Nanobody recognition of a histidine triad protein

The starting design was a 116-residue nanobody, set against the helices and adjoining loops of a histidine triad (HIT) protein from Gammaproteobacteria. All structures were modelled, and all effects on binding were predicted from them rather than measured.

Target sequence: MKIDDRLLADCHHLGTLERATVLLHRHAAVGWLILVPDTDAQDWHELDDAECQRVNEQIRALCGWAADWFDADKMNVATLGNQVAQMHIHIIARQKTDACWPGPVWGQLPEHDIGYDATSVSGLRSALARDLRLVTEHDA

Starting binder sequence: QLQLVESGGGLVQAGGSLRLSCTASGSVIKMGWFRQGPGKEREFVAVITWKKGVTYYVDSVKGRFTISRDNAKNTLYLQMNSLKSEDTAVYYCAAVPVGLGNRLYWGKGTRVTVSS

Predicted structure:
């Protein structure tokens, strides 16, 4: 599967689930995962039933994991696609203290780039590999 | 700014035990231990989420190391048993504070040397 270069530019590549890629948005101000299903469908209503069920289960699993890992008060799940048409699902751990609360993260992030270091990303990959059987580049 | 103070490092013989501690100056959402061995990159060892206490370990320390926390003292622990020479490293406490995003903040480290 080829992932749109704009998604790869904004994200760390974490690994793969069954026919899906998991990305971590580089802006560490909020805990922000992106699920990219391996599909030609651009919108959710275009998925066949089996694919839709698989994607839904992957979203739920990532939400449950992220809520604890990032200590979320609320999970936001969204698919937009106005700029990048390739299907990608945002899975965002929100805290009442985060910089964007109560608004959505779009257009609300701090100007200063708060990023992850490589060691943080490695720890996150390891936790996902253990809990959700994410396949990382080192495993492939 | 969040301050992390480690203690408990030292010299120990292979097969021995050591307990590391780290006290945080403010509220955290998770804390963990990382280590850097001679000539190696810093690597993940263990992490615990603060509210639910869910723990994660690198495979090489499973069954030998136990991460824990004391919420009342705002203190993280690492109990290291059955130590091997490969465990020789500077051990760093790390934490993600409440309200400052999701990047790690680091302690100064505490040295653990395992002699054969």
């Amino acid at each position: 599967m080829k992932i749109d270069d704009r998604l790869l530019a904004d994200c760390h590549h974490l690994g793969t689930l069954e026919r899906a890629t998991v990305l971590l948005h580089r802006h560490a101000a909020v805990g922000w995962l992106i699920l990219v299903p391996d599909t030609d469908a651009q919108d959710w209503h275009e998925l066949d039933d089996a694919e839709c069920q698989r994607v839904n289960e992957q979203i739920r699993a990532l939400c449950g994991w992220a809520a604890d890992w990032f200590d979320a008060d609320k999970m936001n799940v969204a698919t937009l696609g106005n700029q990048v048409a390739q299907m990608h699902i945002h899975i965002i751990a929100r805290q009442k203290t985060d910089a964007c609360w109560p608004g959505p993260v779009w257009g609300q992030l701090p100007e200063h780039d708060i990023g992850y270091d490589a060691t943080s990303v490695s720890g996150l990959r390891s936790a996902l590999a253990r809990d959700l059987r994410l396949v990382t580049e080192h495993d492939a | 700014q969040l301050q992390l103070v480690e203690s408990g490092g030292g010299l120990v013989q292979a097969g021995g035990s050591l307990r590391l501690s780290c006290t945080a100056s403010g509220s955290v959402i998770k804390m963990g231990w990382f280590r850097q061995g001679p000539g190696k990159e810093r690597e993940f060892v263990a992490v615990i989420t603060w509210k639910k206490g869910v723990t994660y370990y690198v495979d090489s320390v499973k069954g030998r190391f136990t991460i824990s926390r004391d919420n009342a003292k705002n203190t993280l622990y690492l109990q290291m048993n059955s130590l091997k020479s490969e465990d020789t490293a500077v051990y760093y406490c790390a934490a993600v504070p409440v309200g400052l995003g999701n990047r790690l903040y680091w302690g100064k480290g505490t040295r653990v040397t395992v002699s054969s």

Residues are numbered sequentially along each chain, not by an antibody scheme. Binder K30, V47 and Y56 gathered around the target's helical W69, while binder K51 and K52 met the nearby acidic D71 and D68. In the binder's third variable loop, CDR3, N102 hydrogen-bonded to target A28. Framework residues F34, F44 and D59 lay along the target helix bearing T119 and R130.

The first trial combined T55E with R103Y. Binder T55 had no lasting contact, and R103 in CDR3 only brushed target A28, I114 and G115. The predicted effect on binding was favorable, and this became the working design. Y103 lay against target A28, A29, D113 and I114, hydrogen-bonding to D113 and the A29 backbone, although binder T49 lost its bond to target D68. Since E55 stayed unengaged, the ring's fit between the target loops may have helped, but the mutations were not separated.

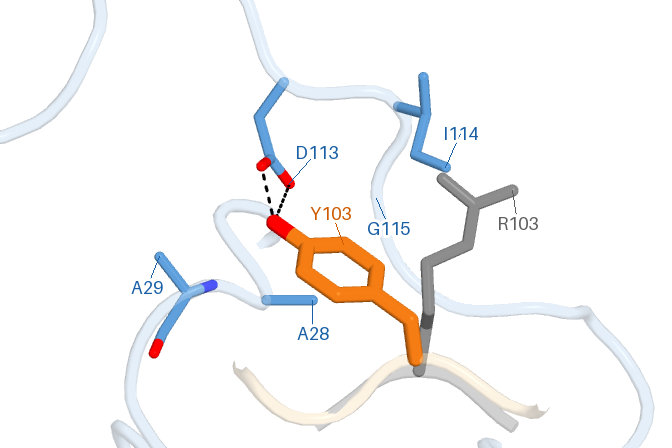
R103Y beside target A28, A29, D113 and I114, with the old side chain gray, the new one orange and target residues blue. Throughout, dashed lines are the polar contacts of just the one model drawn; the text counts only contacts that most of the models share.

The second trial introduced K30A, N102M and L104W. Binder K30 had hydrogen-bonded to the backbone of target W69, N102 had touched A28, F70 and Y116, and L104 had grazed D117, T119 and S120. Against the target, this form was predicted to perform far worse than the working design. It could not be placed reliably, leaving the responsible mutation unclear.

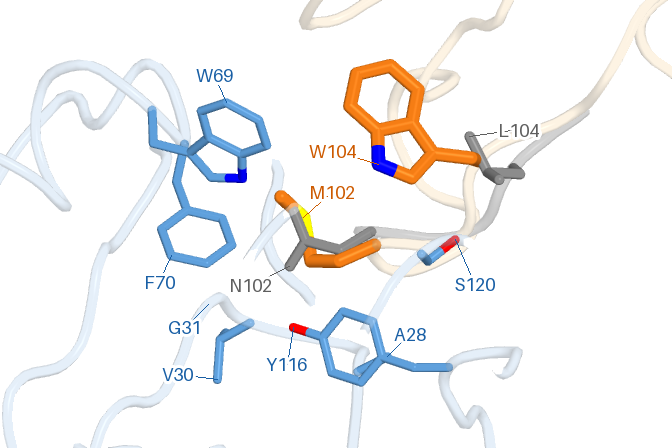
N102M and L104W with target A28, F70, Y116 and S120.

The third trial made K30S, N102F and Y103R, altering the binder's contacts with target W69 and the loops around A28 and I114. Following these mutations, the modelled complex showed impaired binding. F102 kept the backbone-to-backbone bond with target A28 and reached V30 and G31, but lacked asparagine's side-chain hydrogen bond. S30 let go of target W69, and R103 made only glancing contact. The added hydrophobic surface apparently did not repay these losses.

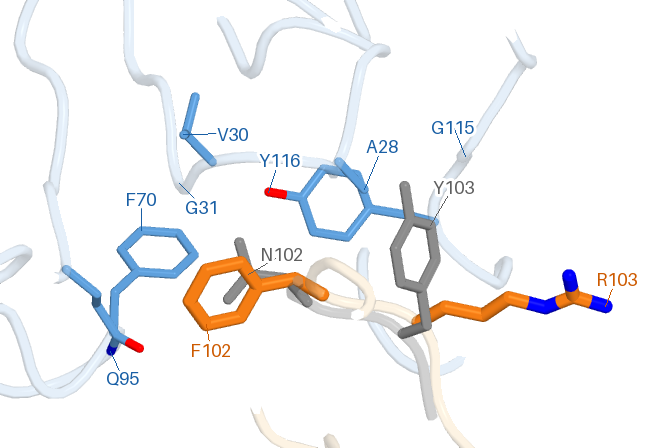
N102F and Y103R with target A28, V30, F70 and Y116.

The fourth trial paired Y103L with L104K, replacing the tyrosine bonded to target A29 and D113 and the leucine near S120. The computed effect on binding was detrimental. K104 gained a salt bridge to target D117 and hydrogen bonds to T119 and S120, whereas L103 retained only I114. Polar bonds at a surface compete with water, so these may have been worth less than the tyrosine's contacts.

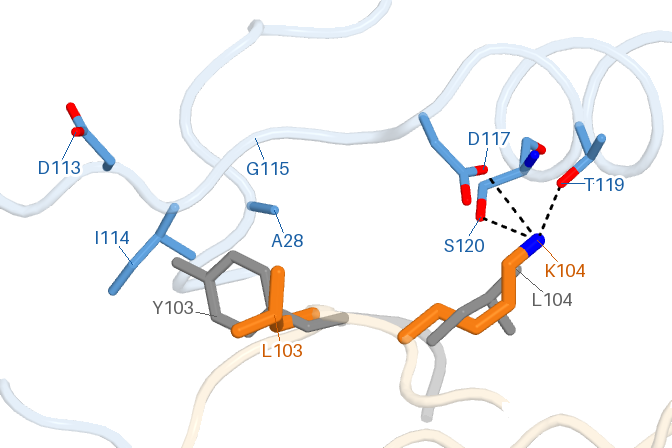
Y103L and L104K with target D113, I114, D117, T119 and S120.

The fifth trial applied N102M and L104W, at the contacts with target A28 and S120, while keeping binder K30. This form was predicted to perform far worse than the working design. M102 kept the main-chain bond to target A28 but lost the side-chain one, and W104 hydrogen-bonded to S120. Elsewhere, binder I29 left target F70 and K51 switched its salt bridge from target D71 to D73. The loss did not require K30A, and the missing asparagine bond was a plausible cause.

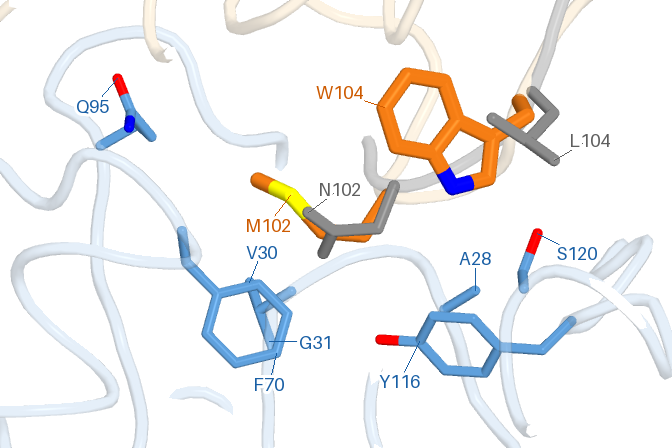
N102M and L104W with target A28, V30, F70, Y116 and S120.

The sixth trial changed the same two contacts with N102P and L104W. Following these mutations, the complex showed severely impaired predicted binding. No dependable arrangement emerged. Proline has neither a backbone NH nor a side-chain amide, so it probably could not reproduce asparagine's pairing with target A28.

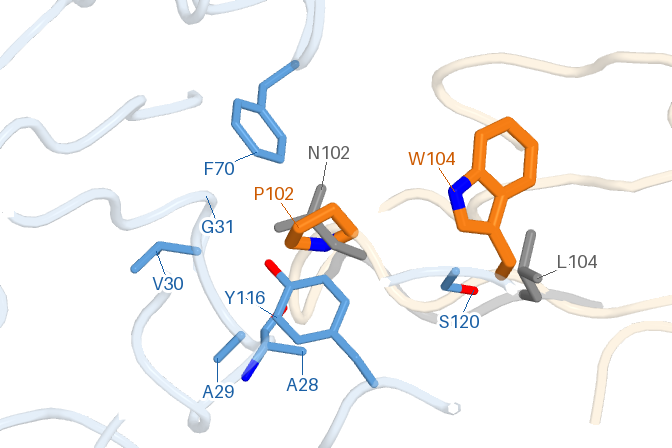
N102P and L104W with target A28, F70, Y116 and S120.

The seventh trial combined V54D, N102L and Y103H. Binder V54 in CDR2 had skimmed target D68, while the other two had bonded to the loop containing A28 and A29. The predicted effect on binding was strongly detrimental. The binder's position was uncertain, but removing the amide at 102 and bringing an acid near target D68 could both have been costly.

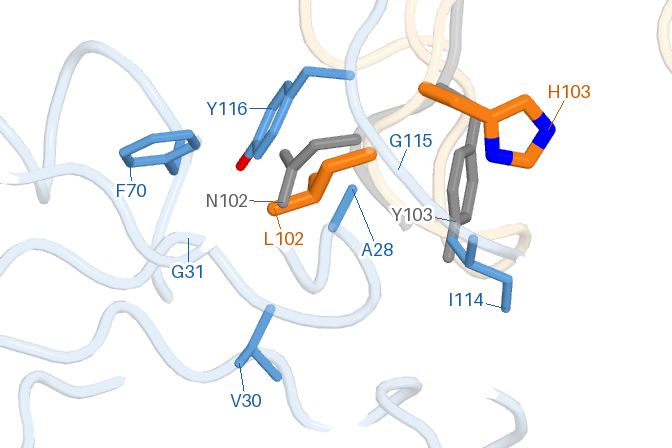
N102L and Y103H with target A28, F70, I114 and Y116.

The eighth trial made K30A, Y103R and L104W. Binder K30 had held target W69, Y103 had bridged A29 and D113, and L104 had sat loosely near S120. This form was predicted to perform better than the working design, and replaced it. W104 rested against target S120, while A30 had no persistent partner and R103 only faint ones. Binder I29 moved from target F70 to Q95, T49 reached D71, and K51 exchanged its salt bridge to D71 for a backbone hydrogen bond.

The larger ring and a subtly different seating may together have outweighed the lost bonds, though no single mutation could be credited. Tryptophan at 104 was evidently acceptable here, which cast further suspicion on the N102 replacements that had accompanied it earlier.

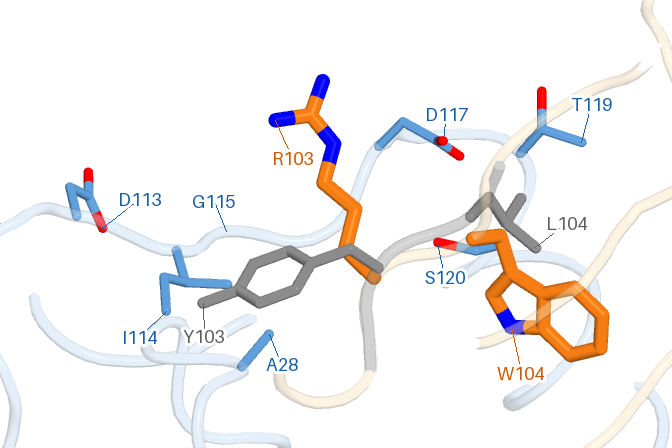
Y103R and L104W with target A28, D113, I114, D117 and S120.

The ninth trial introduced Y56L, G99D and R103L. Binder Y56 had leaned on target W69 and bonded to its backbone, while G99 lightly touched T97 and R103 grazed A28, I114 and G115. Following these mutations, predicted binding was greatly impaired. The complex had no trustworthy geometry. Leucine lacks tyrosine's ring and hydroxyl, so a poorer hold on target W69 was one possible cause.

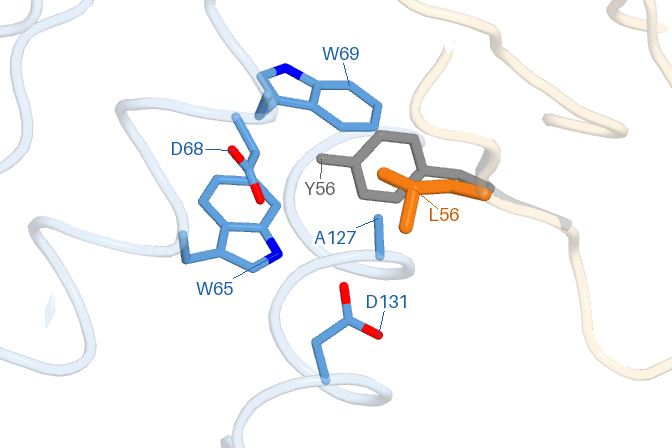
Y56L laid onto the earlier design's pose, with target W65, D68, W69, A127 and D131.

The tenth trial tested I29L, V54E and W104Y. Binder I29 in CDR1 had contacted target D71 and Q95, V54 had met D68, and W104 had covered S120. The computed effect on binding was strongly detrimental. No reliable placement was found. As with V54D, repulsion from target D68 was plausible, though the other two changes in shape may also have mattered.

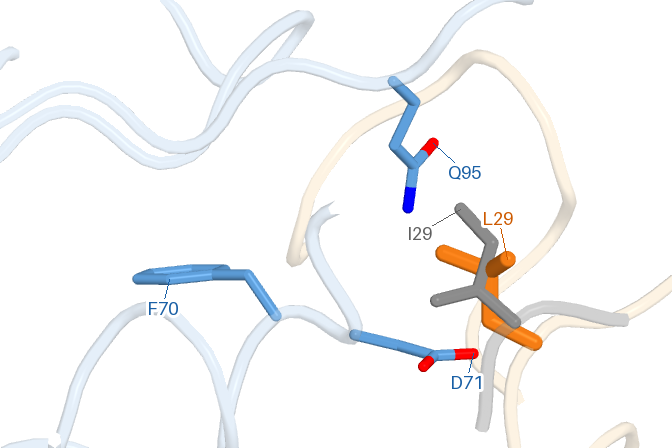
I29L with target F70, D71 and Q95.

The eleventh trial paired V47N with G99L. Binder V47, just before CDR2, had pressed against target W69, and G99 had lain near T97. This form was expected to perform far worse than the working design. Its contacts could not be assigned. A polar amide may have suited the target's indole ring poorly, or leucine may have hindered a CDR3 bend that glycine allowed.

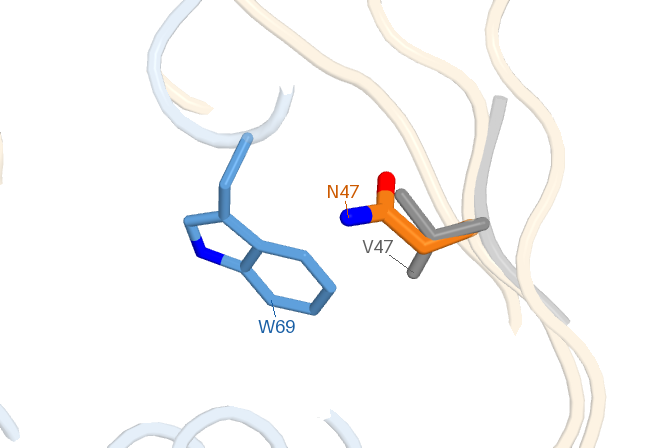
V47N with target W69.

The twelfth trial made K52E and Y56N. Binder K52 had formed a salt bridge with target D68, beside the contact between Y56 and target W69. Following these mutations, the complex showed sharply impaired predicted binding. Its structure remained unsettled. Reversing the charge probably turned attraction into repulsion, and asparagine was probably too short to stand in for tyrosine.

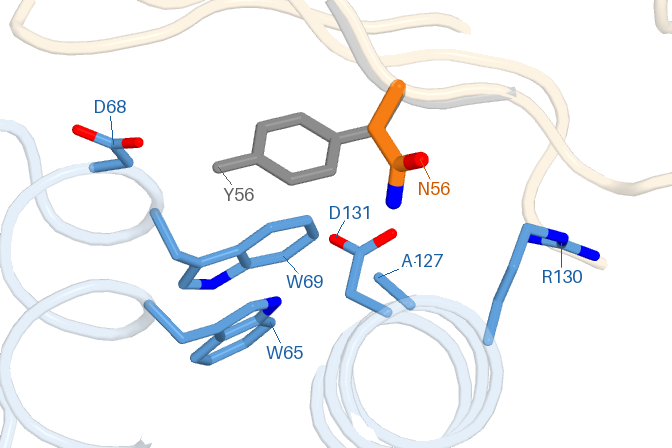
Y56N laid onto the earlier design's pose, with target D68, W69, R130 and D131.

The thirteenth trial combined A30K, E55T and W104I. Of the three binder residues, only W104 had a steady partner, target S120. The predicted effect on binding was strongly detrimental, and no convincing pose resulted. This variant was simply the starting design with isoleucine at 104, suggesting that a small branched side chain there could not make up for undoing the retained mutations.

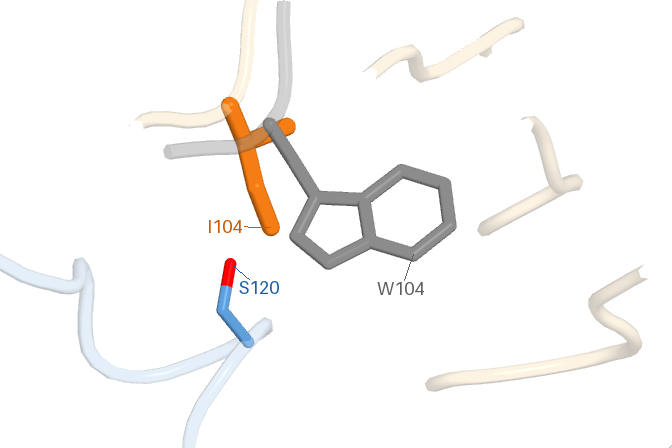
W104I with target S120.

The fourteenth trial introduced G99E and R103H, where the binder had only brushed target T97 and the loops around A28 and G115. This form was predicted to perform far worse than the working design. H103 gained a hydrogen bond to the backbone of target G115, and E99 found no regular partner. These contacts did not explain the loss, although every replacement of G99 had fared badly, consistent with a need for glycine's flexibility.

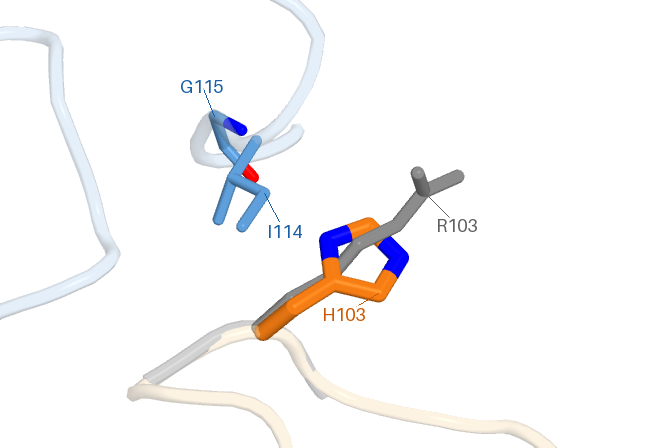
R103H with target I114 and G115.

The fifteenth trial paired K52Y with R103I, replacing the lysine bridged to target D68 and the arginine loosely beside I114. Following these mutations, computed binding was greatly impaired. The binder could not be positioned with confidence. Loss of the positive charge facing target D68, shared with K52E, offered a likely but unisolated explanation.

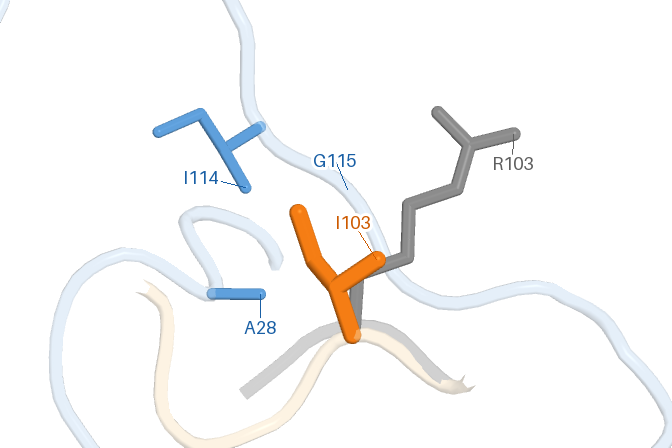
R103I laid onto the earlier design's pose, with target A28, I114 and G115.

The sixteenth trial made N102L and W104E. Binder N102 had bonded to target A28 beside F70 and Y116, and W104 had rested on S120. The predicted effect on binding was strongly detrimental. No secure pose was obtained, but leucine could not supply the amide's hydrogen bond, and glutamate may have been repelled by target D117.

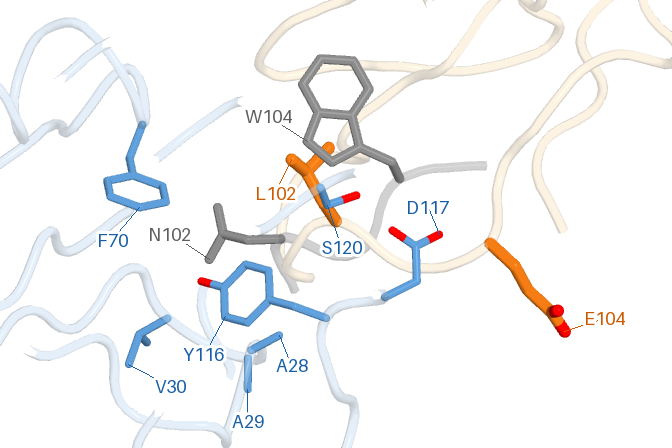
N102L and W104E with target A28, F70, Y116, D117 and S120.

The seventeenth trial tested I29R and V54A, at the binder's contacts with target D71 and Q95 and with D68, respectively. This form was predicted to perform about on a par with the working design, which was kept. R29 still touched target Q95 and bonded to the F70 backbone. A54 drew away from target D68, and binder K51 lost a hydrogen bond to the D71 backbone. The gains and losses may have roughly cancelled.

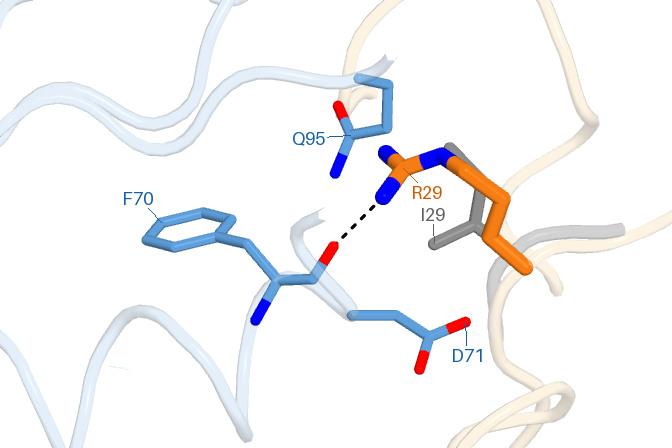
I29R with target F70, D71 and Q95.

The eighteenth trial introduced W50N and K51Y in CDR2. Binder W50 had grazed target D71, whereas K51 had hydrogen-bonded to it and formed a salt bridge with D73. Following these mutations, predicted binding was severely impaired. No credible arrangement emerged. Tyrosine could not replace the charge facing these acids, and removing the bulky tryptophan may also have reshaped the loop.

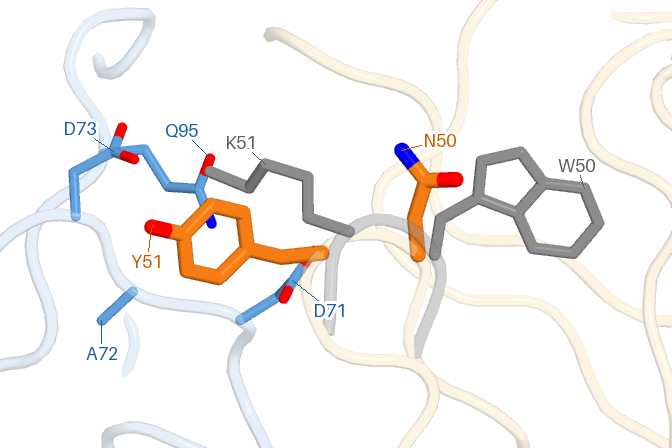
K51Y and W50N laid onto the earlier design's pose, with target D71, A72, D73 and Q95.

The best design overall came from the eighth trial and carried K30A, T55E and L104W, with position 103 back at arginine. It was predicted to bind far better than the start, although its interface was modelled with only moderate confidence.

Final binder sequence: QLQLVESGGGLVQAGGSLRLSCTASGSVIAMGWFRQGPGKEREFVAVITWKKGVEYYVDSVKGRFTISRDNAKNTLYLQMNSLKSEDTAVYYCAAVPVGLGNRWYWGKGTRVTVSS

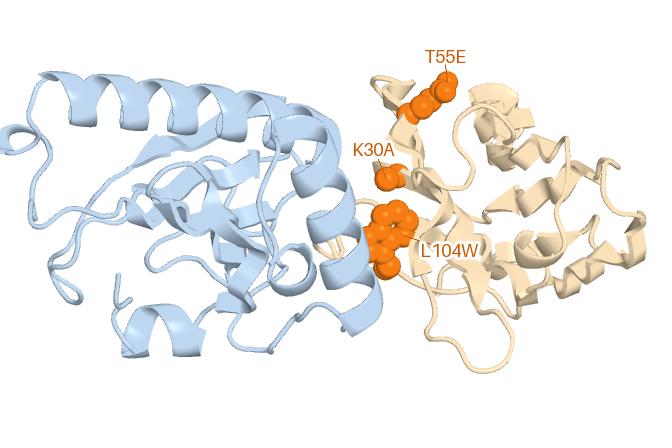
The whole final complex, with the target pale blue, the binder pale orange and side chains that differ from the start as orange spheres.

Because the mutations came in groups, the preferences at single positions remained inferences. The predictions favored a binder that met target W69 with a hydrophobic V47 and an aromatic, hydrogen-bonding Y56, and answered the acidic D68, D71 and D73 with positive K51 and K52. In CDR3 they favored asparagine at 102 to bond with target A28, glycine at 99, and tryptophan at 104 against target S120, in company with binder A30 and R103. Position 103 also accommodated tyrosine, and 29 and 54 jointly tolerated arginine and alanine. The bonds from binder Y57 and D59 to target R130 persisted, but were never tested by mutation.

The predictions disfavored acids at binder positions 52 and 54, hydrophobic replacements for N102, smaller side chains at 56 and larger ones at 99. New contacts alone were a poor guide, and the favored designs kept the existing charge pairing, the contacts of V47 and Y56 with target W69, and the asparagine's bonds to the target backbone.